Ranking minibinder mutants against a bdelloid calponin-homology domain protein

The target is a calponin-homology (CH) domain-containing protein from Bdelloidea.

Target sequence: MSGRNVRGGPGAAGGAKAAFSMFQQKDVAAGGTGKVSSEGGTGAPTNPSSIKDRLLHWCQHITKGHNHVNVTNFSSSWADGMAFCALVHHYLPNAIDYDSLNPKDRRKNFEVAFKAAEDNGCAPLLEVNDMILMGDKPDWKCVFTYIQSLYKHFVMVPEAMAARAAAAQASGK

Starting minibinder, the first baseline: QSSSSLAGLSIEERLDVRLAGVEILDILAKAVVKLKKQERETGEPTPADEVYSQIFELFEEFFNQ

Computed backbone of the complex, before any changes:
Amino acid sequence: MSGRNVRGGPGAAGGAKAAFSMFQQKDVAAGGTGKVSSEGGTGAPTNPSSIKDRLLHWCQHITKGHNHVNVTNFSSSWADGMAFCALVHHYLPNAIDYDSLNPKDRRKNFEVAFKAAEDNGCAPLLEVNDMILMGDKPDWKCVFTYIQSLYKHFVMVPEAMAARAAAAQASGK
Amino acid sequence: QSSSSLAGLSIEERLDVRLAGVEILDILAKAVVKLKKQERETGEPTPADEVYSQIFELFEEFFNQ
């Protein structure tokens, strides 16, 4: 029971402070370029490239073993929709017939992935037509933001729900 | 939505605050994507990068907890 291993979540250091940070209202109006002023537990300021690298590593790990996918960035690697399909298929293997997909049918690939994610409760942030129009180098901030939202849905929320359930069980609730 | 977690909240209440913060991530994410689309369609600048920076900071603090 007490041996529950939740301290090693995907980059999470434990504890819940997200609402605190939002309450504090950041000073992004100062023209920040993705710079992060952080009072995190390490004492060193965290920066956007550190989180970007961690999310990229997650994408590479969960898409491992999927044909036609080699995630190396948040732009061109996502242009044909196959990486989105692989990511969603990893978590929802019954929602996508991955082996039937064709990398050349980009529109279908986006449609399959975005619908499967939305049907599972992910926010429908990206539009198929916009992805097609952006071509071979989609806007990396749009892609990163969507991938971050998928990470939140498939990793962060379930981890928090499990931790809450464990805490309630320990207190007799 | 609660805006305070320093009031001696239980572990369960702290986790509820964390989950509420995740909902705000979704709101900001939708705004970034919508503003970036607006920039592409109009050619005019928007505050998309400022909103993106807020997402980045919130996400990073969530990871560092």

All structures here are computed, and the binding effects estimated from them have not been tested by experiment.

What does Arg18→Asn do in the binder's first helix? The mutant is predicted to bind more weakly and is set aside. Neither side chain holds a steady contact with the target, so although the binder shifts position, direct contacts do not explain the loss.

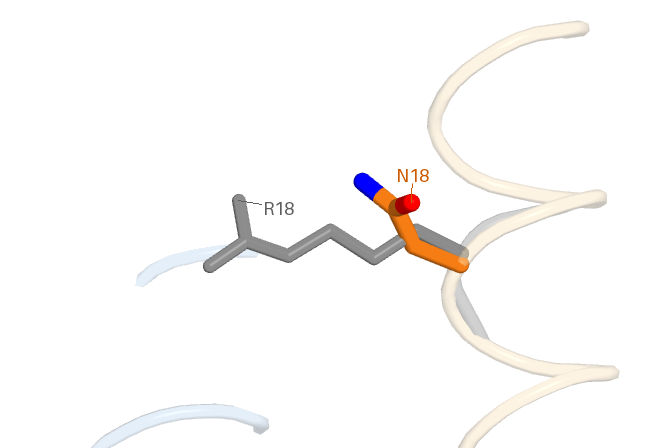
Arg18→Asn, with the old side chain in gray overlaid on the new in orange; target residues, blue in these close-ups, are too distant to appear here. These views use one predicted model apiece and draw its polar contacts as dashes; only those that persist from model to model count as bonds in the text.

How does the charge reversal Glu50→Lys fare in the second helix? It is predicted to be harmless but no improvement, so Glu50 stays. Neither glutamate nor lysine engages the target consistently, which may be why the sign of the charge matters little.

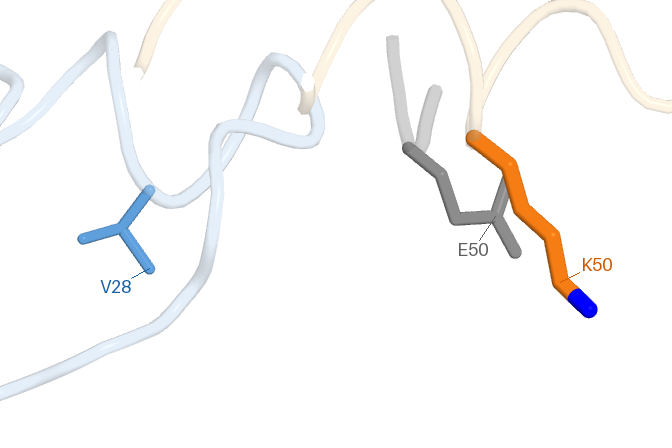
Glu50→Lys, shown with target Val28.

What follows from Ser5→Val, in the loop near the binder's N-terminus? Predicted binding is about the same, and the baseline stands. Position 5 has no lasting contact before or after. The binder resettles so that its Leu19 meets target Met161, without evident benefit.

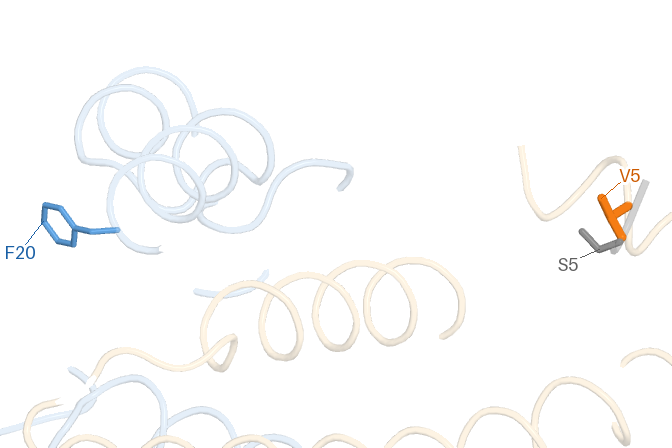
Ser5→Val, shown with target Phe20.

What happens with Asp16→Gln in the first helix? This mutation is predicted to be harmful and is dropped. Asp16 forms a salt bridge with target Arg164, whereas neutral glutamine only grazes that arginine. Losing the charge pair is the likely cost, though binder Ala29 also slips away from target Leu125 as the binder moves.

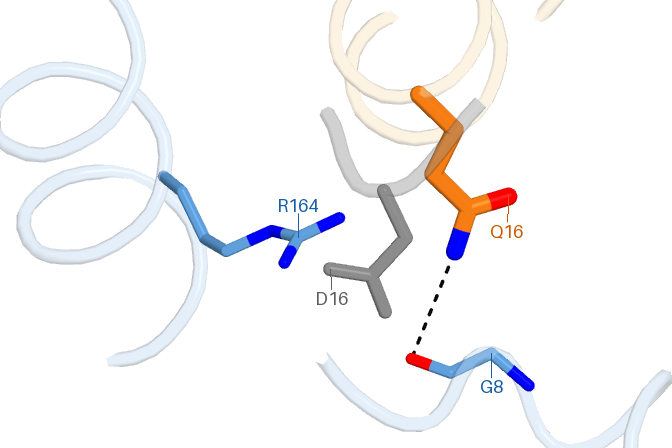
Asp16→Gln, with target Gly8 and Arg164.

How does the neighboring mutation Val17→Met compare with the baseline? The mutant is predicted to bind more weakly, so Val17 remains. Valine rests against target Ala19, while methionine finds no stable partner in the shifted complex. Both are hydrophobic, but the longer, more flexible chain may be less suited to holding that small contact.

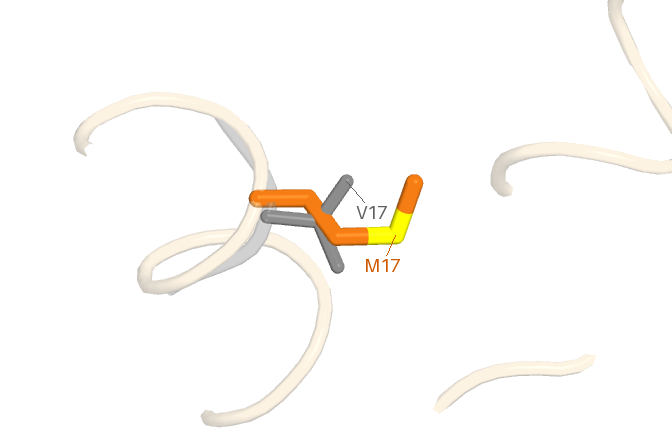
Val17→Met, with the old binder overlaid on the new and no target residue near enough to draw.

What is the effect of Leu58→Ala in the second helix? It is predicted to be very harmful and is rejected. Neither residue makes a persistent target contact, so the interface offers no direct explanation. One possibility is that leucine helps the binder's helices fit together, and that trimming it to a methyl group disturbs the surface they present.

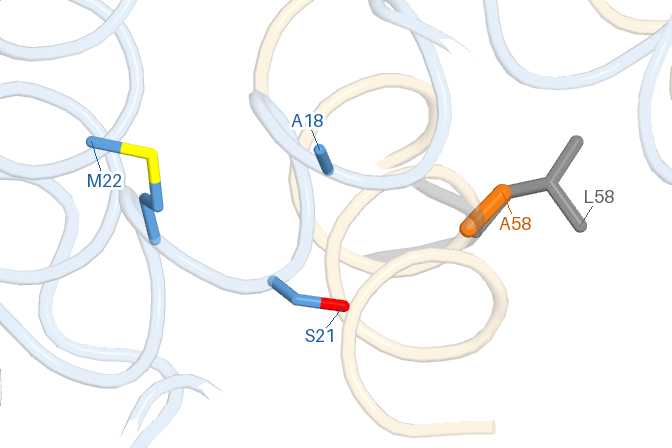
Leu58→Ala, with target Ala18, Ser21 and Met22.

What if the first helix carries Arg18→Val? Weaker binding is predicted, and arginine stays. Valine brushes target Ala160, where arginine had no steady partner, but the helix loses other contacts as it moves. Binder Leu15 leaves target Ala163, binder Leu19 leaves Ala160, and the salt bridge from binder Asp16 to target Arg164 breaks. A new contact between binder Leu25 and target Lys152 apparently does not compensate. Since asparagine also fares poorly, arginine may support the shape or placement of this helix indirectly.

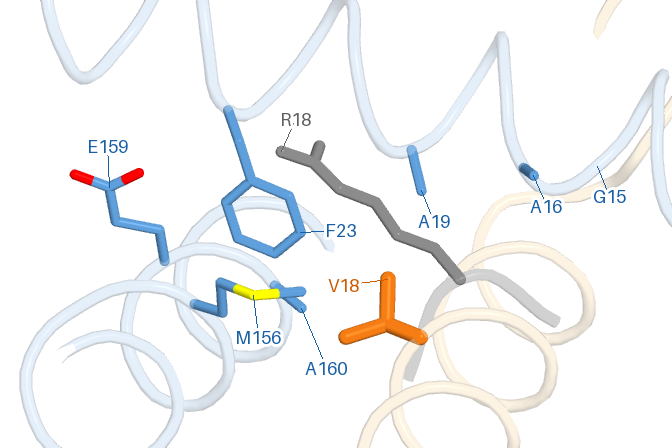
Arg18→Val, with target residues including Ala19, Phe23, Met156, Glu159 and Ala160.

How does the binder respond to an aromatic ring in its N-terminal loop, through Ser5→Phe? The mutation is predicted to be neutral and is not adopted. Like serine, phenylalanine never settles on the target, and a hydrophobic ring offers little unless it is buried. Binder Leu19 loses touch with target Ala160 at no apparent cost.

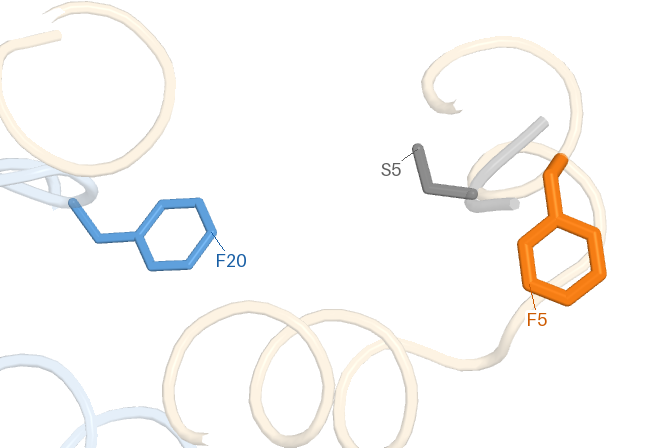
Ser5→Phe, shown with target Phe20.

What does Asp16→Trp do in the first helix? The mutant is predicted to bind far more weakly and is discarded. It cannot be placed reliably on the target, so its contacts are unknown. Tryptophan, like glutamine, lacks the negative charge that pairs with target Arg164, and its bulk may account for the larger penalty.

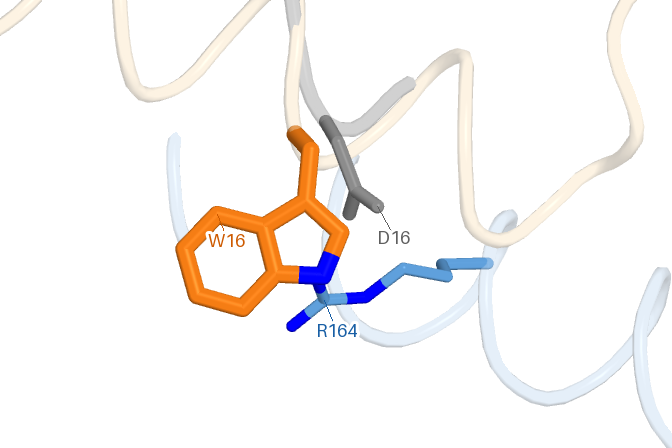
Asp16→Trp, with the mutant overlaid on the baseline complex beside target Arg164.

Does Ser5→Asn, an exchange of polar loop residues, alter binding? No real change is predicted, and Ser5 is retained. Asparagine makes no sustained target contact either. With valine, phenylalanine and asparagine all performing like serine, this position appears to contribute little to recognition.

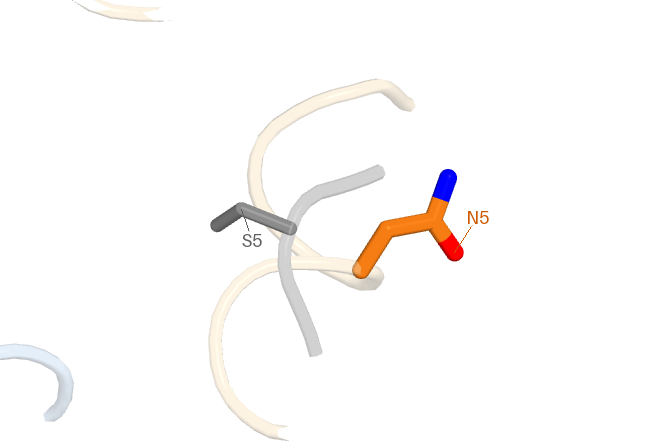
Ser5→Asn, with the old binder overlaid on the new and no target residue in drawing range.

What comes of Val22→Phe, midway along the first helix? This mutant is predicted to bind far more tightly and becomes the baseline. Valine lies against target Lys152 and Val157, and phenylalanine keeps both while reaching Met156 as well. The ring probably fills more of the nonpolar patch formed by the methionine, the valine and the hydrocarbon stem of the lysine. As the binder adjusts, its Leu19 gains target Met161, while its Phe62 gives up Met156.

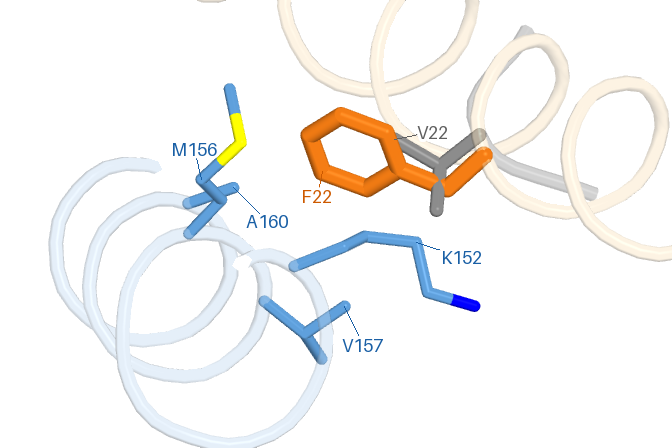
Val22→Phe, with target Lys152, Met156, Val157 and Ala160.

With Phe22 in place, what does Glu12→Leu do near the start of the first helix? It is predicted to leave binding much as it is, so Glu12 stays. Either side chain sits against target Ala167 and Ala168, suggesting that this contact does not require a charge. Binder Ile11 loses its contact with Ala167, with little overall consequence.

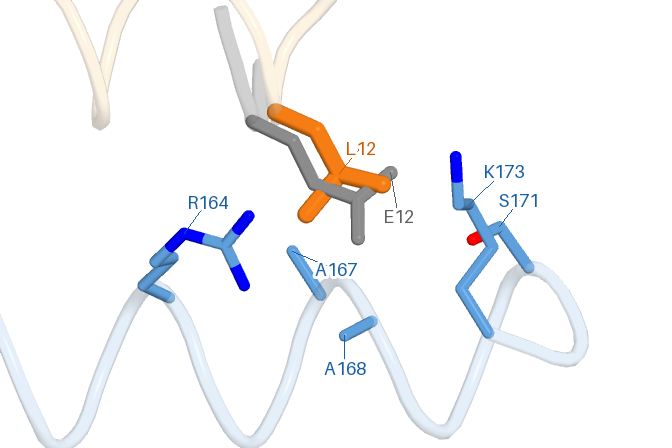
Glu12→Leu, with target Arg164, Ala167, Ala168, Ser171 and Lys173.

What is the result of Phe22→Tyr, which adds a hydroxyl to the ring? It is predicted to be very harmful, and Phe22 is kept. Tyrosine still touches target Met156 but exchanges Lys152 and Val157 for Gln148 and Tyr151. The first helix also moves, with binder Ile11, Glu12 and Leu15 losing target Ala167, Ala168 and Ala163 respectively, while other contacts form. Burying a hydroxyl is costly without a hydrogen-bond partner, so tyrosine may be unable to occupy the patch that suits phenylalanine.

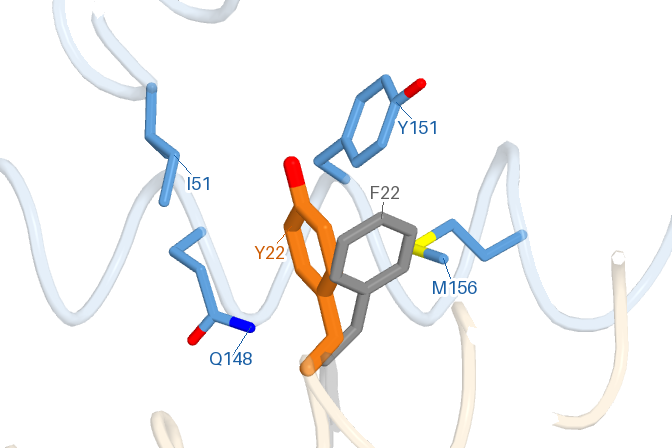
Phe22→Tyr, with the old binder overlaid on the new beside target Ile51, Gln148, Tyr151 and Met156.

How does Arg18→Tyr fare on this baseline? The mutant is predicted to bind more weakly and is not carried forward. Arginine now lightly touches target Met156 and Ala160, whereas tyrosine has no dependable contact. Binder Asp26 gains a hydrogen bond to target Ser149, but binder Leu19 loses Ala160. Asparagine, valine and tyrosine all remove a positive charge and favor helices less than arginine does. Either property could matter, and the contacts do not settle which.

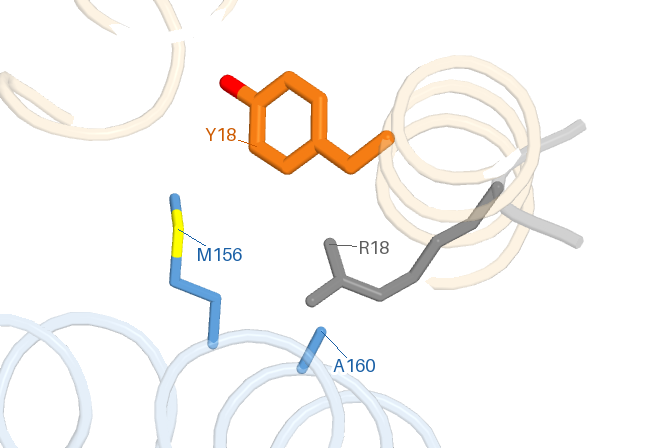
Arg18→Tyr, with target Met156 and Ala160.

What about Arg40→Ile, toward the end of the first helix? Far weaker binding is predicted, so the baseline keeps Arg40. Arginine forms a salt bridge with target Asp130 and lies along Met134, and isoleucine maintains neither interaction. This acidic region seems to call for both reach and positive charge, which a short, branched hydrocarbon cannot supply.

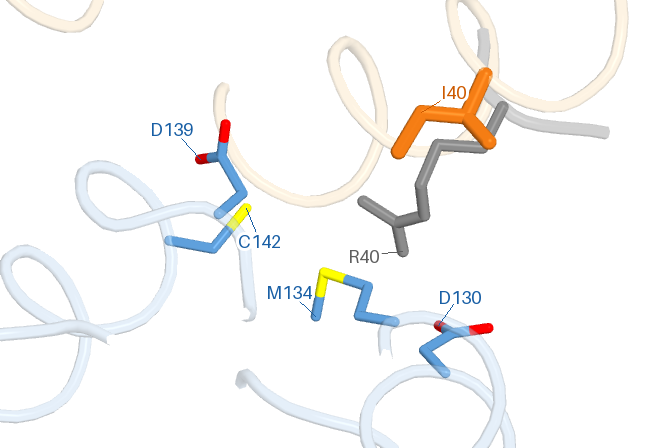
Arg40→Ile, with target Asp130, Met134, Asp139 and Cys142.

How does Ile55→Tyr in the binder's second helix affect binding? It is predicted to be helpful and joins Phe22 in the baseline. Isoleucine only skims target Thr145 and Gln148, while tyrosine settles against both. Its longer side chain plausibly closes a gap, and a ring with a polar tip is a reasonable match for these polar neighbors. The predicted gain comes even though binder Phe59 loses contact with target Tyr151.

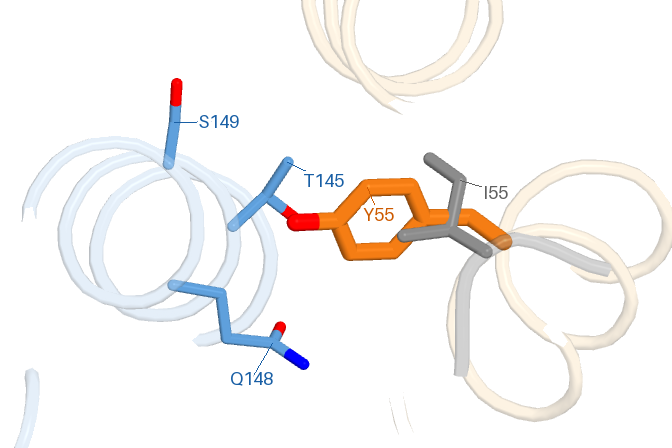
Ile55→Tyr, with the old binder overlaid on the new beside target Thr145, Gln148 and Ser149.

What happens one position along, with Phe56→Gln? The mutant is predicted to bind more tightly, and Gln56 enters the baseline alongside Phe22 and Tyr55. Phenylalanine contacts target Ile51 and Phe144. Glutamine gives up Ile51, stays against Phe144 and adds a hydrogen bond to target Gln148, while the binder holds its position. The amide seems to suit this boundary between nonpolar and polar surface better than a purely hydrophobic ring does.

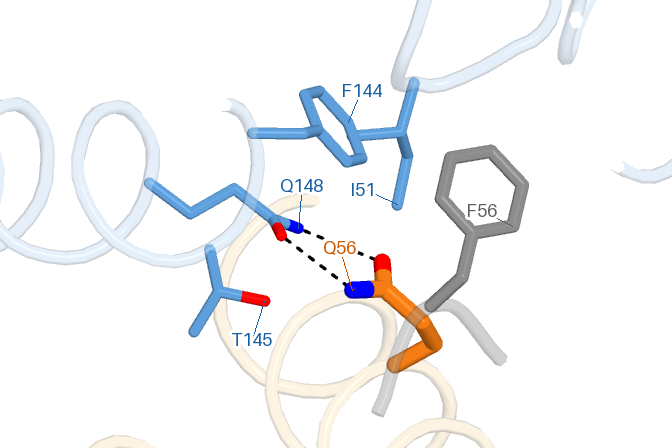
Phe56→Gln, with target Ile51, Phe144, Thr145 and Gln148.

What does Val33→Leu do in the first helix? It is predicted to be harmless, with no clear advantage, so Val33 remains. Valine touches target Leu125 and Leu126, and leucine extends that coverage to Cys142 and Thr145. Touching more residues need not improve a design, and valine may already supply the hydrophobic contact that matters here.

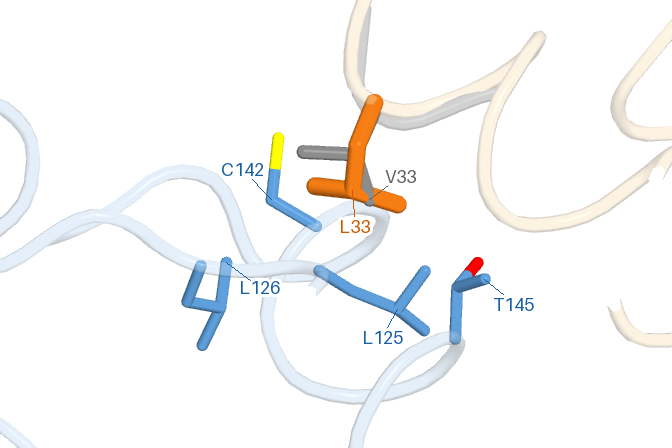
Val33→Leu, with target Leu125, Leu126, Cys142 and Thr145.

How does Lys36→Phe, a turn farther along that helix, compare? Predicted binding is essentially unchanged, and Lys36 stays. Lysine lies against target Asp139, Lys141 and Cys142, forming a salt bridge with Asp139 but bringing its charge close to that of Lys141. Phenylalanine keeps the contacts with Lys141 and Cys142, and binder Val32 now meets target Thr145. An attraction and a repulsion disappear together, so the gains and losses may roughly cancel.

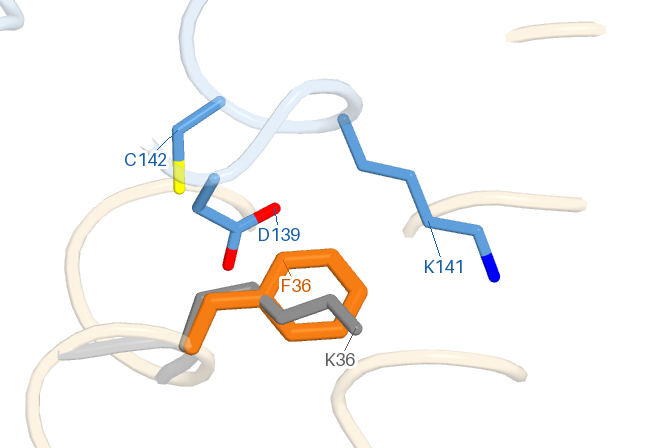
Lys36→Phe, with the old binder overlaid on the new beside target Asp139, Lys141 and Cys142.

The best design in the series carries Val22→Phe, Ile55→Tyr and Phe56→Gln. It is predicted to bind far more tightly than the starting minibinder, and its interface is modeled with confidence.

Its sequence is: QSSSSLAGLSIEERLDVRLAGFEILDILAKAVVKLKKQERETGEPTPADEVYSQYQELFEEFFNQ

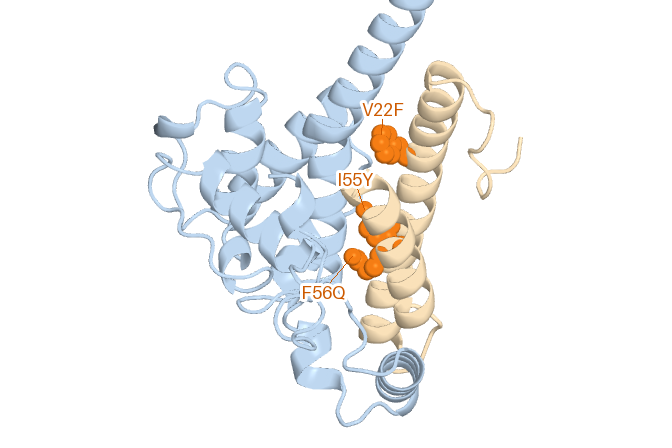
The whole final complex, with the target in pale blue, the binder in pale orange, and binder Phe22, Tyr55 and Gln56 as orange spheres.

Against this target, the predictions favor a first helix with a hydrophobic middle and complementary charges toward either end. Binder position 22 does best with phenylalanine, which covers target Lys152, Met156 and Val157. Position 16 favors an acidic side chain facing target Arg164, and position 40 a long, positive one, with arginine pairing with both target Asp130 and Asp139 in the final model. Between them, valine or leucine at position 33 serves against target Leu125 and Leu126.

On the second helix, the predictions favor tyrosine at position 55 against target Thr145 and Gln148, and glutamine at position 56, hydrogen-bonded to Gln148. The final model also places binder Tyr52 on target Trp140 and Lys141, and binder Phe59 and Phe63 on target Ile51 and Leu55, although no mutant tests those rings.

The substitutions tried at binder positions 5, 12, 36 and 50 make little predicted difference. The predictions argue against removing the charge at 16 or 40, adding a hydroxyl to the ring at 22, or placing methionine at 17. They also favor keeping Arg18 and Leu58, which appear to matter despite having little or no direct contact with the target.